Substitutions in a minibinder against an immunity protein 35 domain

The target is an immunity protein 35 domain-containing protein from Pseudomonadota.

Target sequence: MDFEKAAALAGAWVDILCEGQARIMREATIAKPYGWIFFYQSNQYLDADDCSAVLVGNAPLIVDRNTGELRVTGTARPLEHYLAEYEKTLPPASLQRTPQPPTW

Starting binder sequence: MTKEDIKEILEELGGDPAYAPYLMGFLNMVKNNAELLTDEKFLLLLRKYIEIIKDDVSKDSKDFTEEQYKALAKFIINAAKQ

Folding the sequences together gives this model.
């Protein structure tokens, strides 16, 4: 799975789950050897600087380039915790691939 | 639910059984988030997922009909709630 497909999947997830009220924060996207980490926030916060519209509990999304699966992380712990837990499940080859930079 | 079960339902619906590995991945994704999804959201996600991966399955894969999407979504939803 390349970045274009991974970004399409993450975008569809956010659009459907948030009923069109949120979007991917493209410049925050992190490339990993095993895929990408996507962040999202409400449109009202991003467009109008309305701090009352800021999403809380909007856990970052992992899309794995090898399996094509989307995993929701969490917000109760630092992101690094959820990434470390996920990475423990991966074969060494997935951790050794060259990251593909986001090409929005 | 297994890849073989998914292949059987695809064959019954007239869909390409080559979708089965990808639909197994979709099932795993939605099982982890089933409490967040209404049936309508499942259907929408399924449509988008198939659109995203269909050219990886086959250049000659036919589009699913509305009836095929609904039947497949119902099957996957039931499996995800198990």

Every structure and ranking here comes from computation, and no affinity has been measured.

What happens when the starting binder takes Ile53→Arg and Asp55→Leu, both in helix 3?

Prediction: The mutant ranks better and becomes the running best. Arg53 reaches target Met1, and binder Met29 gains target Leu9. Leu55 only grazes target Lys5, so the salt bridge that Asp55 makes there appears dispensable.

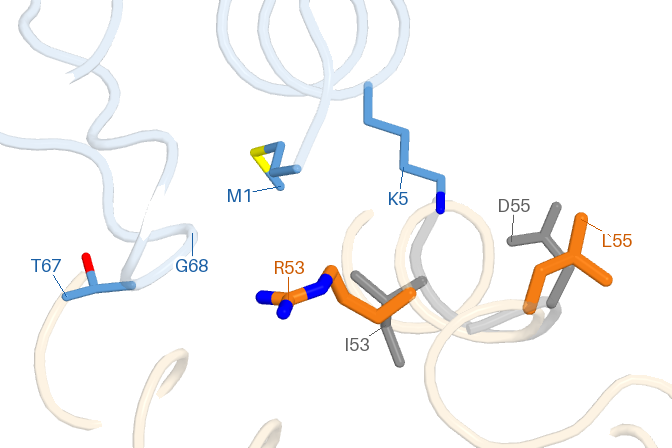
Ile53→Arg and Asp55→Leu, old side chains in gray and new in orange, with target Met1 and Lys5 in blue. Dashes in these pictures mark polar contacts in a single prediction; the discussion ignores those that don't recur across predictions.

How does the binder fare with Leu27→Phe, Leu37→Tyr and the reversal Arg53→Ile?

Prediction: It is expected to be a stronger binder, and all three substitutions carry forward. In the loop, Tyr37 keeps leucine's contact with target Leu17 and adds a hydrogen bond to target Trp13. Phe27 lies off the interface, and Ile53 largely releases target Met1. The new bond may help, but its effect is not isolated.

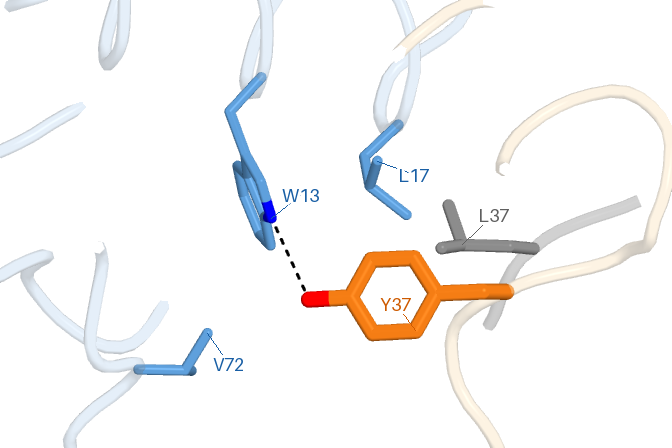
Leu37→Tyr beside target Trp13, Leu17 and Val72.

What about Asn28→Lys, Leu36→Val and Ile52→Val?

Prediction: This ranks far worse than the running best. In helix 2, Lys28 still touches target Glu69 but lacks asparagine's hydrogen bond. Val36 stays marginal, while the shorter Val52 keeps target Lys5 and Leu9 but loses target Ala8. Either loss could matter.

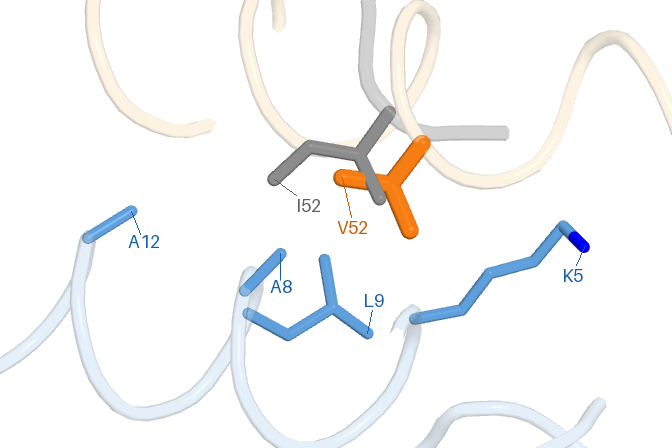
Ile52→Val with target Lys5, Ala8 and Leu9.

Where do Gly25→Lys, Tyr37→Asp and Leu44→Trp lead?

Prediction: The mutant is far less likely to bind, by the model. Lys25 hydrogen-bonds to the backbone of target Thr67, and Trp44 adds target Ala12 to its contact with target Ile16. However, Asp37 leaves the interface, the binder shifts, and its Asn28 and Tyr49 lose hydrogen bonds. A small, charged side chain probably suits the nonpolar surface of target Trp13 and Leu17 poorly.

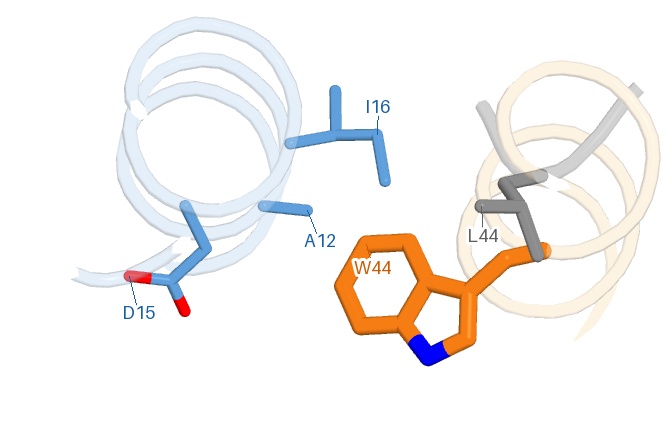
Leu44→Trp near target Ala12, Asp15 and Ile16.

What follows from Asn33→Ile, Leu36→Trp and Ile52→Tyr?

Prediction: A much weaker binder is expected. The original loop residues only brush the target, whereas Ile52 sits against target Lys5, Ala8 and Leu9. Larger rings might crowd the interface, but no reliable arrangement of the complex emerges to show it.

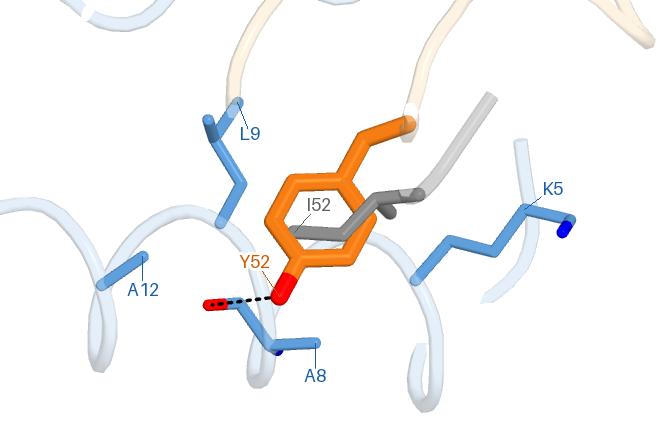
Ile52→Tyr with target Lys5, Ala8 and Leu9.

How does helix 3 respond to Lys41→Gly, Leu44→Glu and Leu45→Ile?

Prediction: The mutant ranks far worse and cannot be placed with confidence. All three original residues meet target Ile16, and Lys41 forms a salt bridge with target Glu19. Glycine cannot make that bridge and may loosen the helix, while glutamate would put charge against a hydrophobic surface.

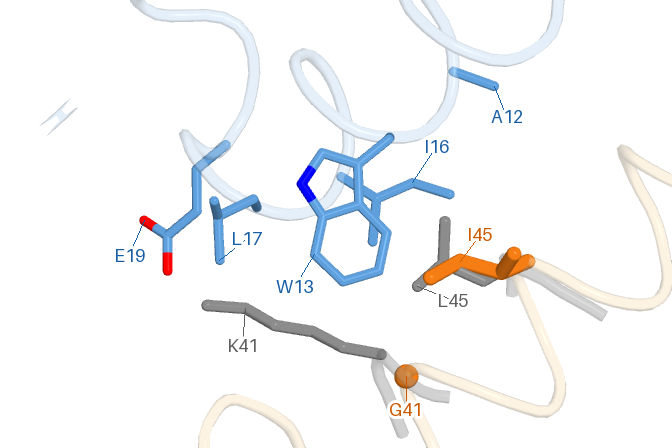
Leu45→Ile and Lys41→Gly with target Trp13, Ile16 and Glu19.

And if the binder takes Asn32→Ile, Ile52→Glu and Asp56→Asn?

Prediction: By the model, binding is far less likely, and the binder's position is uncertain. Asn32 is peripheral to begin with. Glu52 would bring charge to a nonpolar contact, and neutral Asn56 cannot keep the salt bridge to target Lys5, so both are plausible costs.

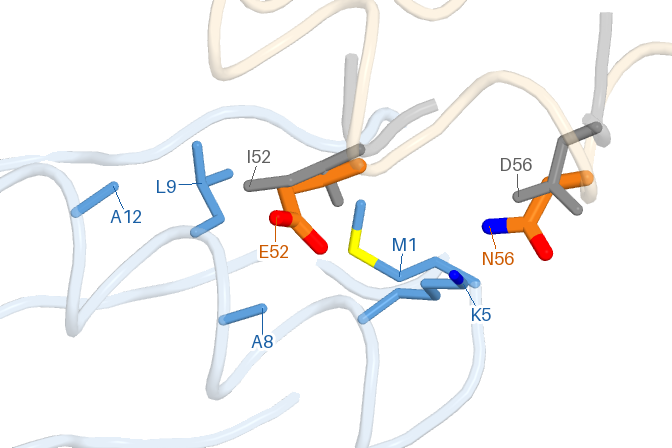
Ile52→Glu and Asp56→Asn with target Met1, Lys5, Ala8 and Leu9.

What do Pro21→Glu and Phe27→Tyr in helix 2 do alongside Ala80→Ile in helix 4?

Prediction: The mutant ranks better and takes over as the running best. Glu21 skims target Asn66 as well as target Thr67, and positions 27 and 80 remain off the interface. Elsewhere, binder Tyr22, Lys41 and Asp56 gain target Gly68, Leu17 and Met1, respectively. The benefit may be indirect, since the substituted residues' own contacts explain little.

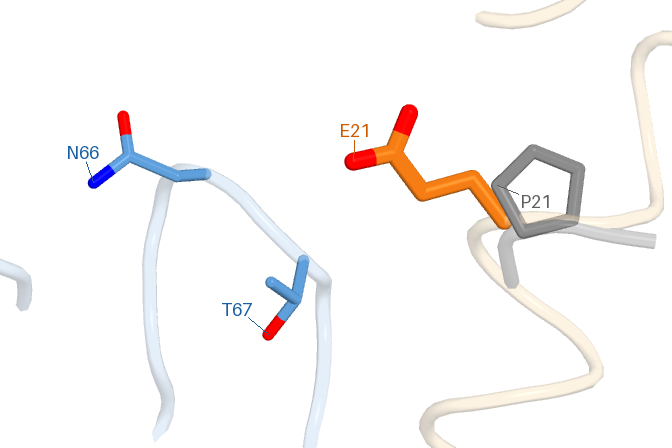
Pro21→Glu beside target Asn66 and Thr67.

How do Ile9→Lys, Leu36→Phe and Tyr37→Leu compare with that?

Prediction: They rank far worse. Position 9, in helix 1, stays clear of the target, and Phe36 finds target Val56. Leu37 retains target Leu17 but cannot hydrogen-bond to target Trp13, while binder Lys41 and Leu45 both lose target Leu17.

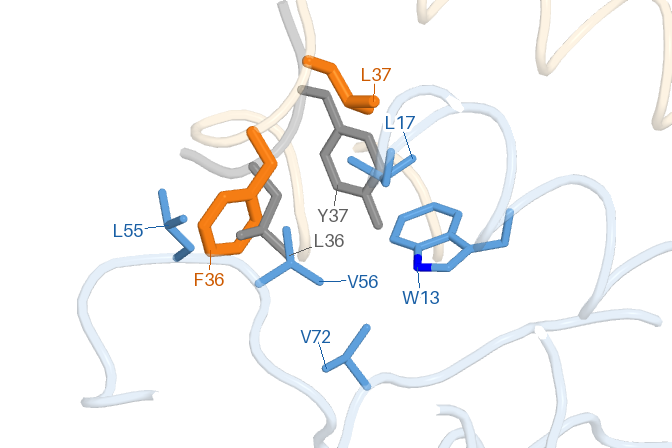
Leu36→Phe and Tyr37→Leu with target Trp13, Leu17 and Val56.

What if only Leu36→Phe and Tyr37→Leu are made?

Prediction: This too is expected to be a much weaker binder, so the drop does not require Lys9. Phe36 merely grazes target Leu17. The hydrogen bond to target Trp13 disappears again, and binder Lys41 and Leu45 again part from target Leu17.

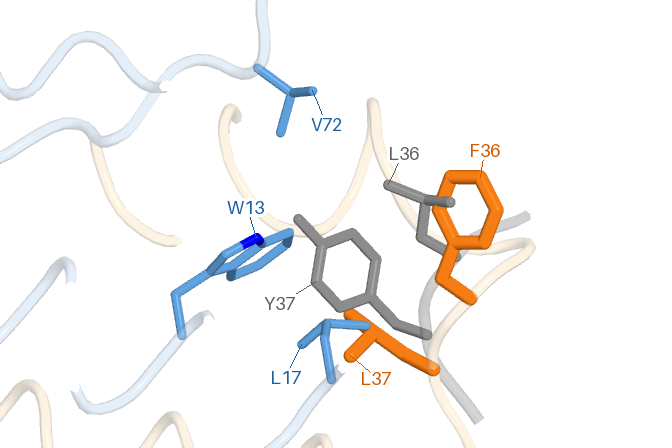
Tyr37→Leu and Leu36→Phe with target Trp13, Leu17 and Val72.

What happens when Leu55→Asp joins Leu36→Phe and Tyr37→Leu?

Prediction: The mutant ranks far worse than the running best. Asp55 comes lightly against target Lys5, where Leu55 has no lasting contact, but the starting salt bridge does not return. The bond to target Trp13 is still missing.

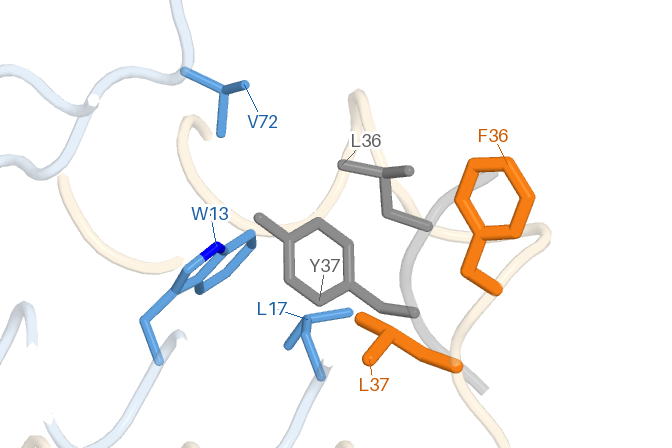
Tyr37→Leu and Leu36→Phe near target Trp13, Leu17 and Val72.

What should we expect of Tyr37→His, Ile52→Phe and Ile53→Asn?

Prediction: The model finds binding far less likely and offers no dependable placement. Ile53 is marginal, but Tyr37 and Ile52 hold opposite ends of the target helix. Altering both may be too disruptive, though their shares cannot be separated.

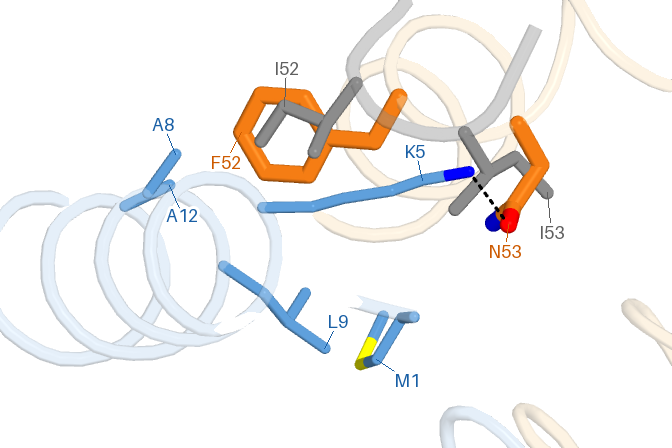
Ile52→Phe and Ile53→Asn with target Met1, Lys5, Ala8 and Leu9.

How about Glu21→Pro, Tyr37→Trp and Asp56→Glu?

Prediction: The ranking is far worse. Trp37 spreads across target Trp13, Ile16 and Leu17 without tyrosine's hydrogen bond, and Glu56 preserves the bridge to target Lys5. Pro21 makes no lasting contact, and neighboring Tyr22 loses target Met1, Thr67 and Gly68. Broader packing in the loop apparently fails to offset these losses.

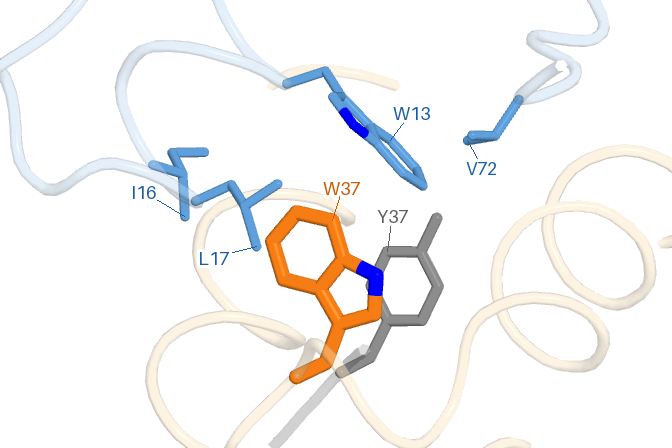
Tyr37→Trp with target Trp13, Ile16 and Leu17.

Where does Tyr37→Leu land when paired with Ile77→Leu?

Prediction: A weaker binder is expected. Position 77, in helix 4, stays outside the interface, and Leu37 again keeps target Leu17 without bonding to target Trp13. The decline is milder than when Phe36 accompanies Leu37, which suggests that phenylalanine has a cost of its own.

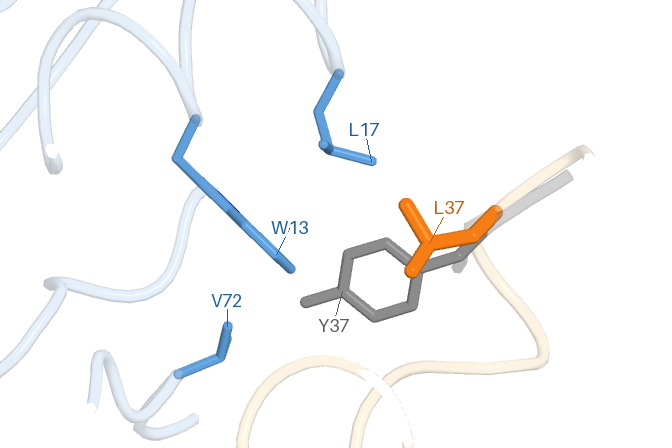
Tyr37→Leu beside target Trp13, Leu17 and Val72.

What comes of Met29→Phe, Ile52→Arg and Asp56→Glu?

Prediction: This mutant is far less likely to bind, by the model, and its contacts are unresolved. In the running best, Met29 rests on Leu70 in a target strand. A rigid ring may fit poorly there, and Arg52 would replace hydrophobic packing with a positive charge beside target Lys5.

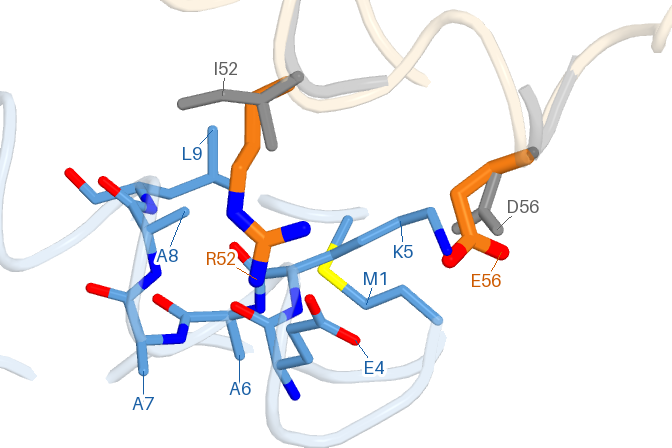
Ile52→Arg and Asp56→Glu, overlaid on the earlier design's pose, with target Met1, Lys5, Ala8 and Leu9.

What is the effect of Leu36→Phe with Ile80→Ala?

Prediction: The pair ranks far worse. Phe36 gives up leucine's light contacts, and position 80 remains off the interface. Tyr37, although unchanged, loses its hydrogen bond to target Trp13, so one or both substitutions may alter how the loop presents it.

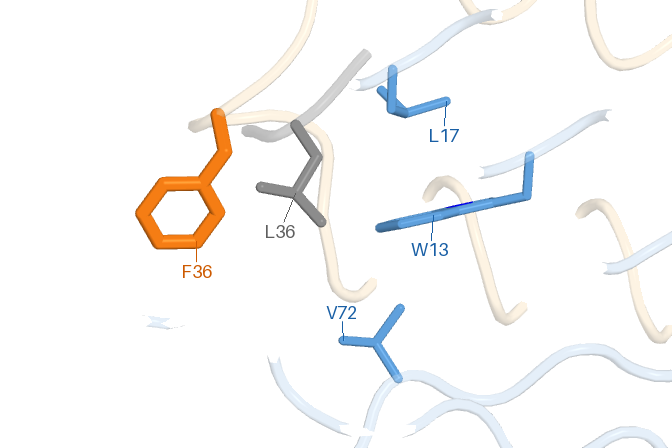
Leu36→Phe with target Trp13, Leu17 and Val72.

How does the binder do with Asn32→Tyr, Lys41→Met and Leu44→Val?

Prediction: It is expected to be a much weaker binder. Tyr32 settles against target Arg71, and Met41 and Val44 both keep target Ile16. Yet uncharged Met41 loses target Glu19 and Leu17, and binder Leu45 also loses the latter. The missing salt bridge plausibly contributes.

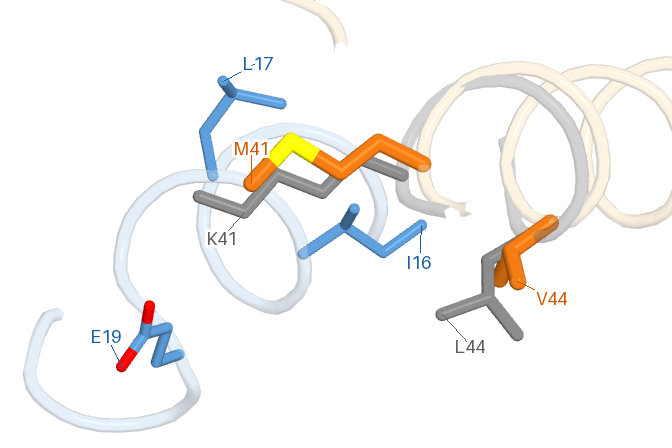
Lys41→Met and Leu44→Val with target Ile16, Leu17 and Glu19.

The best design overall is the mutant that introduces Glu21, Tyr27 and Ile80. It also inherits Tyr37 and Leu55, ranks far better than the start, and has a confidently predicted interface.

Final sequence: MTKEDIKEILEELGGDPAYAEYLMGFYNMVKNNAELYTDEKFLLLLRKYIEIIKLDVSKDSKDFTEEQYKALAKFIINAIKQ

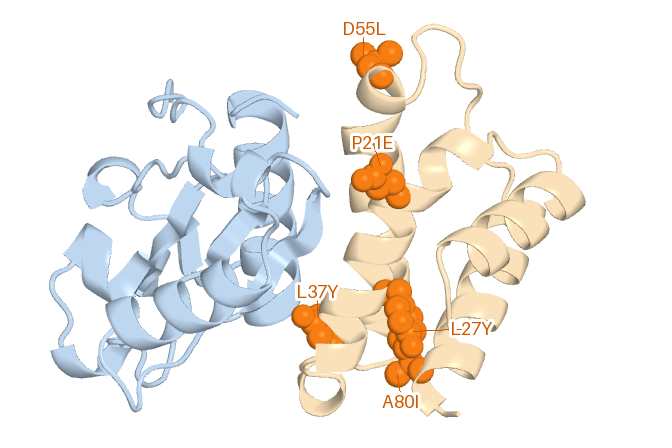
The final complex, with the target in pale blue, the binder in pale orange and side chains that differ from the start as orange spheres.

What, then, does this target want? The predictions favor a binder whose helix 3 lays nonpolar surface along the target helix: Leu44 and Leu45 on target Ile16, the Lys48 side chain on target Ala12, and Tyr49 and Ile52 on target Leu9. Complementary charges flank that strip, with binder Lys41 meeting target Glu19 and binder Asp56 meeting target Lys5. From helix 2, Tyr22, Asn28 and Met29 cover the target stretch from Thr67 to Leu70. In the loop, the favored pair is Leu36 with Tyr37, whose side chain can both pack against target Leu17 and hydrogen-bond to target Trp13.

The predictions disfavor mutants that replace that tyrosine, put an aromatic ring at binder position 36, remove the charge at 41 or 56, or make 52 smaller, aromatic or charged. Because every mutant combines substitutions, these preferences for single positions remain inferences.